A loop leucine, set between a histidine and an aspartate, offers a conspicuous nonpolar side chain in an otherwise aspartate-rich site on the coatomer alpha subunit, the target of the antibody Fv examined here. All structures and outcomes are computational predictions of binding, not measurements.

Target sequence: RKQSPASKSGLSFHPKRPWILTSLHNGVIQLWDYRMCTLIDKFDEHDGPVRGIDFHKQQPLFVSGGDDYKIKVWNYKLRRCLFTLLGHLDYIRTTFFHHEYPWILSASDDQTIRVWNWQSRTCVL

Starting Fv: VH: QVQLVQSGAEVKKPGSSVKVSCKASGYTFSRSVISWVRQAPGQGLEWIGGIIFEDGTTNYNAKFQGRVTITVDKSTTTAYMELSSLRSEDTAVYFCARGPVSDKNSALLVWGQGTTVTVSS VL: DIQMTQSPSSLSASVGDRVTITCKASQSIKNKLAWYQQKPGKAPKFLIYAIDILFSGVPDRFSGSGSGTDFTLTISSLQPEDFATYFCQQFYEYPLTFGQGTKLEIK

Numbering is sequential along each chain and follows no antibody scheme. At the start, that leucine, target Leu89, is surrounded by heavy-chain Val2, Leu109 and Val110 and light-chain Phe55. Light-chain Tyr49 lies against target Lys70 and Leu86, while CDR-H3 runs past target Tyr69 toward Asp47. Each mutant is compared with the best design so far, the template.

The first mutant combines heavy-chain p.Tyr27Gly, p.Ser30Arg, p.Pro100Phe and p.Val101Pro, and its predicted affinity is higher. In CDR-H1, Gly27 gives up the tyrosine's packing against target Asp110 and Gln111. Arg30, however, reaches target Tyr91 and forms salt bridges with Asp90 and Asp109, despite the like charge of nearby Arg93. In CDR-H3, Phe100 covers target Tyr69, Lys70 and Leu86, and Pro101 takes over the former proline's contacts with target Asp68 and Tyr69. Charge pairing and broader packing may both help, but no edit is isolated. All four enter the template.

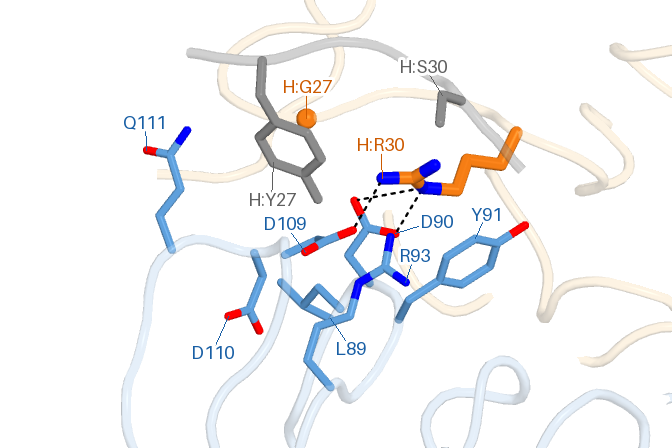
Heavy-chain p.Ser30Arg and p.Tyr27Gly near target Asp90, Tyr91, Asp109 and Asp110, with old side chains gray, new ones orange and target residues blue. Only one of the repeated predictions is pictured each time, with dashes for its possible hydrogen bonds; the description keeps to bonds found in a majority of the models.

With heavy-chain p.Thr28Asn and p.Pro101Val, the Fv is predicted to bind far worse. Asn28 makes a backbone hydrogen bond to target Asp90, but Val101 only grazes target Tyr69 and leaves Asp68. Heavy-chain Arg30 also cedes target Tyr91 and Asp109 to its neighbour Arg31. The proline ring may have been holding CDR-H3 in shape, and the template retains it.

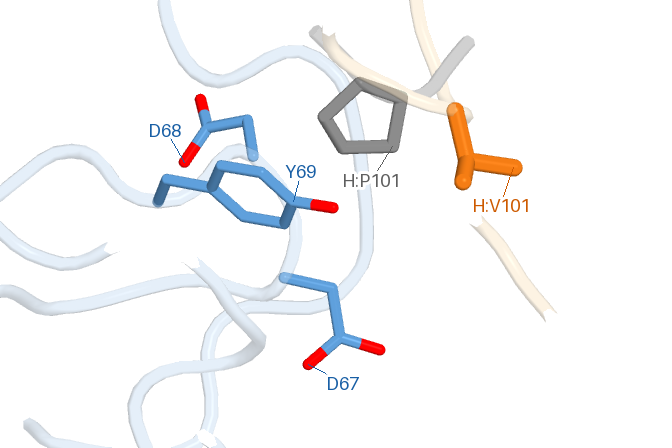
Heavy-chain p.Pro101Val beside target Asp67, Asp68 and Tyr69.

Heavy-chain p.Ser102Phe, alone, gives higher predicted affinity. The serine's hydrogen bond to the backbone of target Asp47 is exchanged for a ring lying across Asp47, Gly48, Pro49, Asp67 and Asp68. Even acidic loops present backbone and methylene surfaces, and covering these seems to outweigh the lost bond. The edit is carried forward.

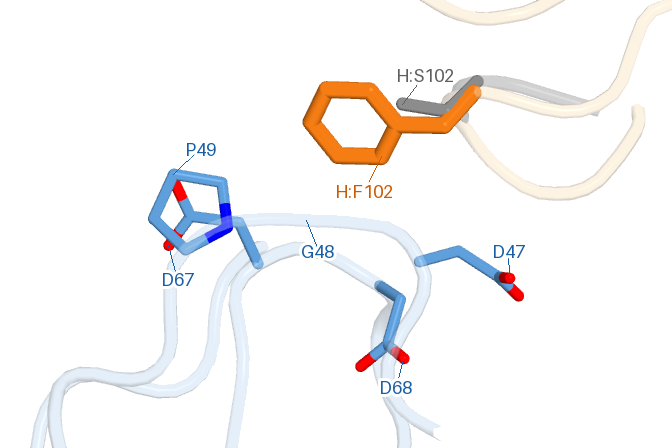
Heavy-chain p.Ser102Phe with target Asp47, Gly48, Pro49, Asp67 and Asp68.

A mutant carrying heavy-chain p.Ser32Thr and p.Phe102Met with light-chain p.Phe55Val and p.Ser56Asp is predicted to bind much worse. Heavy-chain position 32 stays peripheral, and Met102 keeps the ring's contacts apart from target Pro49. In CDR-L2, Asp56 turns a hydrogen bond with target Arg114 into a salt bridge and reaches Cys123, but the small Val55 loses the packing over target Leu86, Gly87 and Leu89. That loss plausibly outweighs the polar gains, and the template stands.

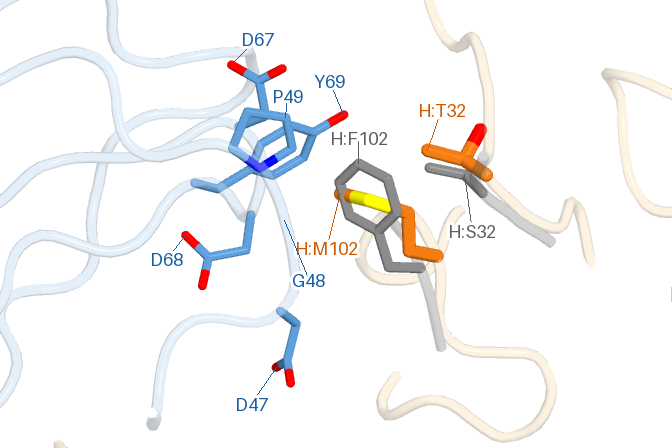
Heavy-chain p.Phe102Met and p.Ser32Thr with target Asp47, Pro49, Asp68 and Tyr69.

For heavy-chain p.Gly27Asn and p.Thr28Lys together with light-chain p.Ile53Asn and p.Phe55Gln, predicted affinity is far lower. In the template, heavy-chain Thr28 now hydrogen-bonds to target Asp90 and rests against Tyr91; neither new heavy-chain residue finds a lasting partner. Light-chain Asn53 keeps target Leu86 but loses Thr84, and light-chain Gln55 merely skims the leucine patch, which probably suits an amide poorly. None of the edits is kept.

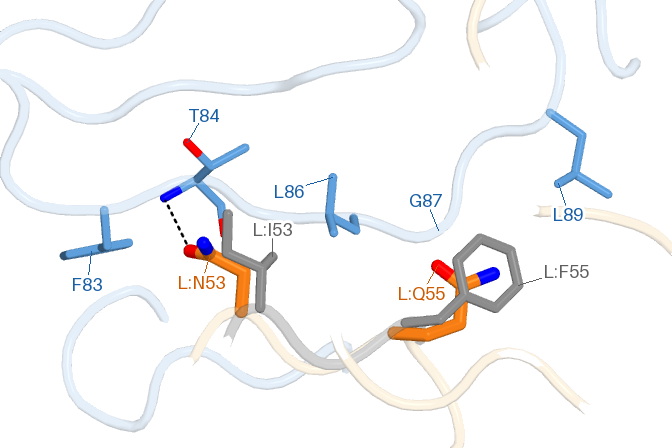
Light-chain p.Phe55Gln and p.Ile53Asn beside target Thr84, Leu86, Gly87 and Leu89.

Combining heavy-chain p.Gly27Ser and p.Pro101Gly with light-chain p.Tyr49Leu and p.Leu54Ile yields an Fv predicted to bind far worse. It cannot be placed reliably on the target, so its contacts are unknown. Glycine may loosen CDR-H3, and a leucine side chain cannot reproduce the tyrosine's hydrogen bond to target Lys70. The template is unchanged.

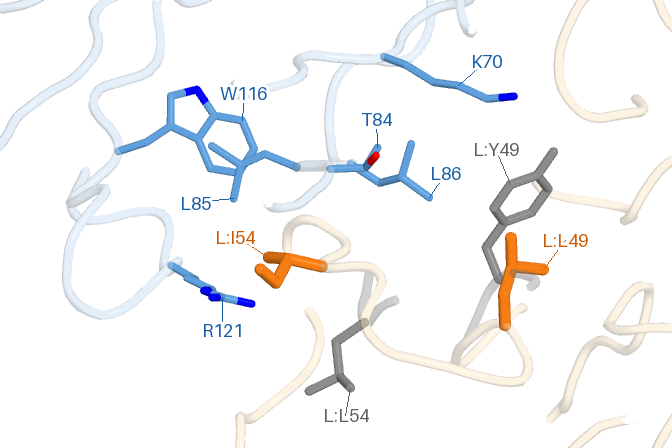
Light-chain p.Leu54Ile and p.Tyr49Leu, laid onto the template's pose, near target Lys70, Thr84, Leu86 and Trp116.

Heavy-chain p.Asp55Ser leaves predicted affinity about the same. Neither side chain at this CDR-H2 position steadily engages the target, which may be why removing a negative charge matters little even against an acidic site. Heavy-chain Val110 picks up packing with target Leu89, without evident benefit, and the edit is not adopted.

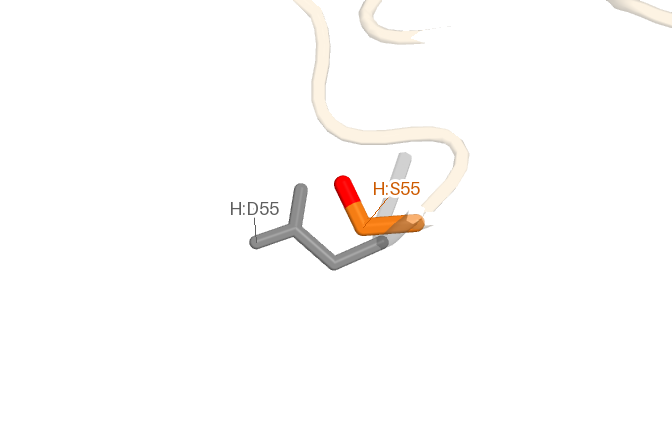
Heavy-chain p.Asp55Ser, with no target residue near enough to draw.

When heavy-chain p.Phe102Pro is paired with light-chain p.Phe55Met, predicted affinity is much lower. No dependable arrangement of the complex emerges, so the explanation is tentative: the mutant removes the ring over target Asp47 and Asp68 as well as the ring over Leu86 and Leu89. Both phenylalanines stay in the template.

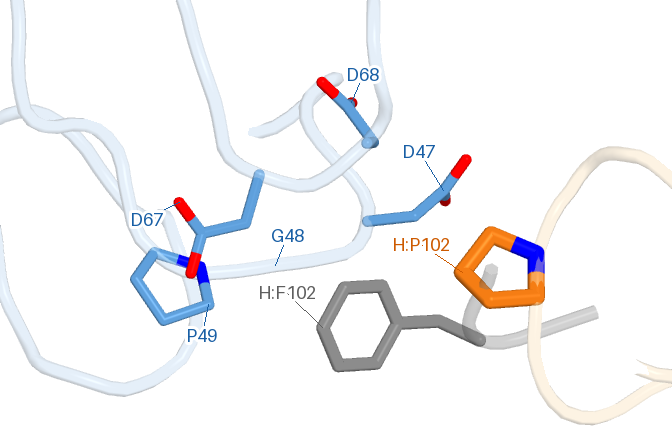
Heavy-chain p.Phe102Pro, superimposed on the template's pose, near target Asp47, Pro49 and Asp68.

The mutant with heavy-chain p.Arg31Gly and light-chain p.Glu93Asp is predicted to bind about as well as the template. Neither position holds a steady target contact before or after, a reminder that a CDR residue need not belong to the interface. Both edits are left behind.

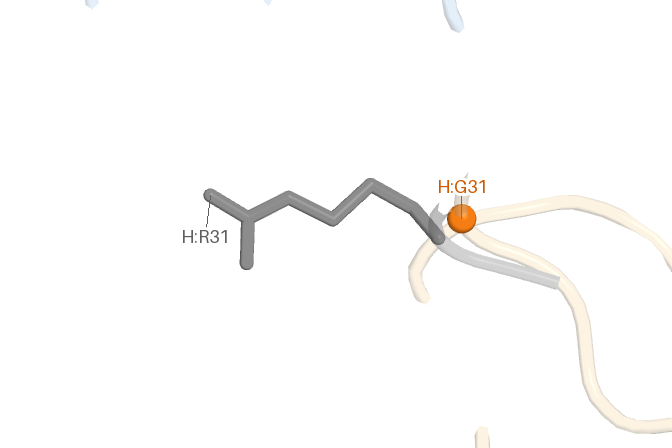
Heavy-chain p.Arg31Gly, with no target residue in drawing range.

Heavy-chain p.Phe29Leu and p.Asn105Pro produce a mutant predicted to bind better. The contacts do not readily explain this, since neither position engages the target in either design. Elsewhere, heavy-chain Val110 gains target Leu89 and heavy-chain Phe102 loses target Pro49. An indirect effect on the shape or stiffness of CDR-H1 or CDR-H3 is possible. The pair joins the template.

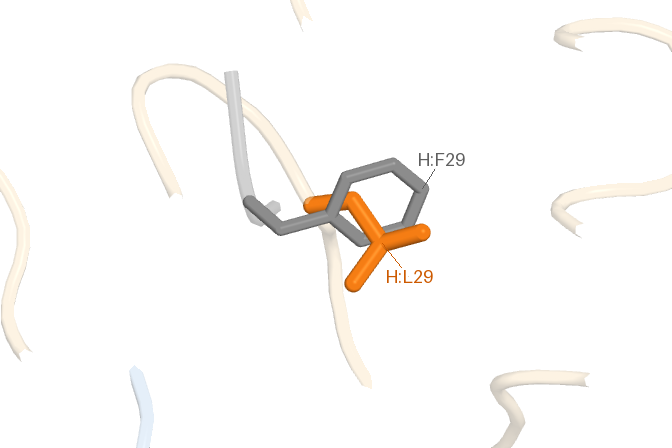
Heavy-chain p.Phe29Leu, with no target residue close enough to show.

After heavy-chain p.Thr28Met and light-chain p.Tyr49Leu, predicted affinity is far lower. Methionine loses the threonine's hydrogen bonds and packing with target Asp90. The framework leucine still meets target Leu86 but lets go of Lys70. Heavy-chain Arg30 also parts from target Tyr91 and Asp109, and heavy-chain Arg98 loses its hydrogen bond to target Tyr69. Each edit removes a hydroxyl beside a charged partner, a likely cost, and neither is retained.

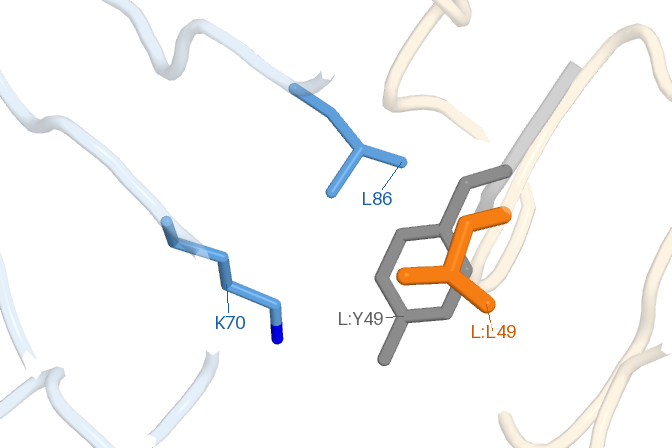
Light-chain p.Tyr49Leu beside target Lys70 and Leu86.

The single heavy-chain edit p.Gly99Gln gives an Fv predicted to bind worse. Glycine only brushes target Tyr69, and glutamine adds no stable contact. Meanwhile heavy-chain Arg31 loses a hydrogen bond that it makes to target Tyr91 in the current template, and heavy-chain Val110 slips from target Leu89. A long side chain at the base of CDR-H3 may disturb its surroundings, and glycine remains.

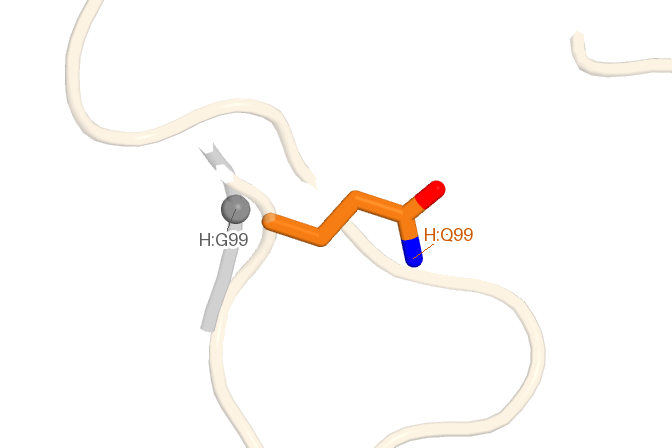
Heavy-chain p.Gly99Gln, with no target residue sufficiently near to appear.

Heavy-chain p.Gly26Asn, p.Arg30Gln, p.Arg98Trp and p.Pro101Trp together make predicted affinity much lower. Asn26 has no steady partner, and neutral Gln30 forfeits the salt bridge to target Asp109. Trp98 lies against target Tyr69 and Leu89 without the arginine's hydrogen bonds, while Trp101 trades the proline's packing for a hydrogen bond to target Tyr69. The Fv shifts, perhaps to accommodate the bulky rings, bringing heavy-chain Gln1 onto the target as Val2 leaves it. The template is kept.

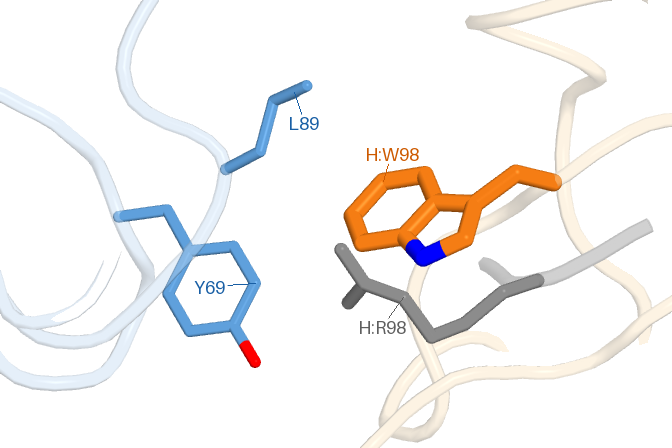
Heavy-chain p.Arg98Trp beside target Tyr69 and Leu89.

With heavy-chain p.Gly26Ala, p.Arg30Lys and p.Pro101Ala plus light-chain p.Phe55Tyr, the mutant is predicted to bind far worse. Heavy-chain Ala26 makes no lasting contact, Lys30 keeps its charge yet loses the bridge to target Asp109, and Ala101 scarcely reaches target Tyr69. Light-chain Tyr55 holds target Leu86 and Gly87 but not Leu89. Heavy-chain Arg31 gains a salt bridge to target Asp90 as heavy-chain Thr28 loses its hydrogen bonds there. These modest changes appear to erode the fit at several points, and none is carried forward.

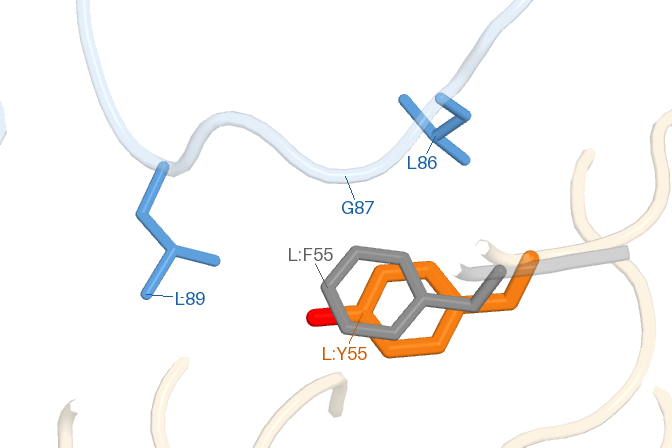
Light-chain p.Phe55Tyr beside target Leu86, Gly87 and Leu89.

The best design overall carries heavy-chain p.Tyr27Gly, p.Phe29Leu, p.Ser30Arg, p.Pro100Phe, p.Val101Pro, p.Ser102Phe and p.Asn105Pro, with the light chain unaltered. Its interface is modelled with confidence, and its predicted affinity is far higher than that of the starting Fv.

Final Fv: VH: QVQLVQSGAEVKKPGSSVKVSCKASGGTLRRSVISWVRQAPGQGLEWIGGIIFEDGTTNYNAKFQGRVTITVDKSTTTAYMELSSLRSEDTAVYFCARGFPFDKPSALLVWGQGTTVTVSS VL: DIQMTQSPSSLSASVGDRVTITCKASQSIKNKLAWYQQKPGKAPKFLIYAIDILFSGVPDRFSGSGSGTDFTLTISSLQPEDFATYFCQQFYEYPLTFGQGTKLEIK

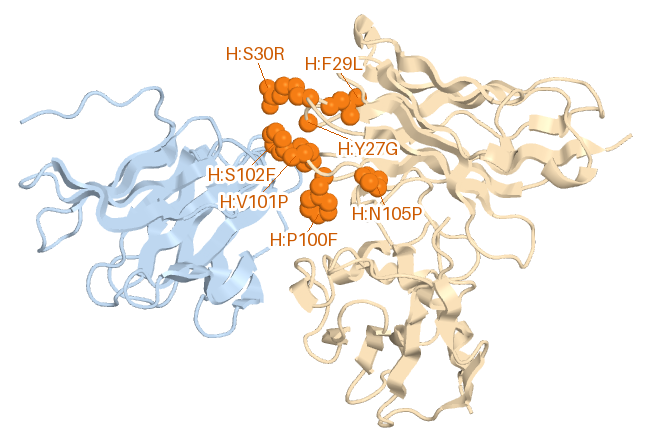
The whole final complex, with the target pale blue, the Fv pale orange and side chains that differ from the start as orange spheres.

Against this target, the predictions favor nonpolar packing bordered by specific polar contacts. Target Leu86 and Leu89 are covered by light-chain Ile53 and Phe55 and heavy-chain Val2, Phe100, Leu109 and Val110. In CDR-H3, the favored residues are a rigid Pro101 against target Asp68 and Tyr69 and an aromatic Phe102 across the target's Asp47 and Asp67 loops, the only gain traced to a single edit. The polar border pairs heavy-chain Thr28 with target Asp90, heavy-chain Arg30 with target Asp109, heavy-chain Arg98 with target Tyr69 and the Leu89 backbone, and light-chain Tyr49 and Ser56 with target Lys70 and Arg114, respectively.

The predictions disfavor glutamine in place of heavy-chain Gly99. They also disfavor every mutant that replaces heavy-chain Thr28, Arg30, Pro101 or Phe102, or light-chain Tyr49 or Phe55, even conservatively, although these replacements always come with other edits and their individual costs remain inferred.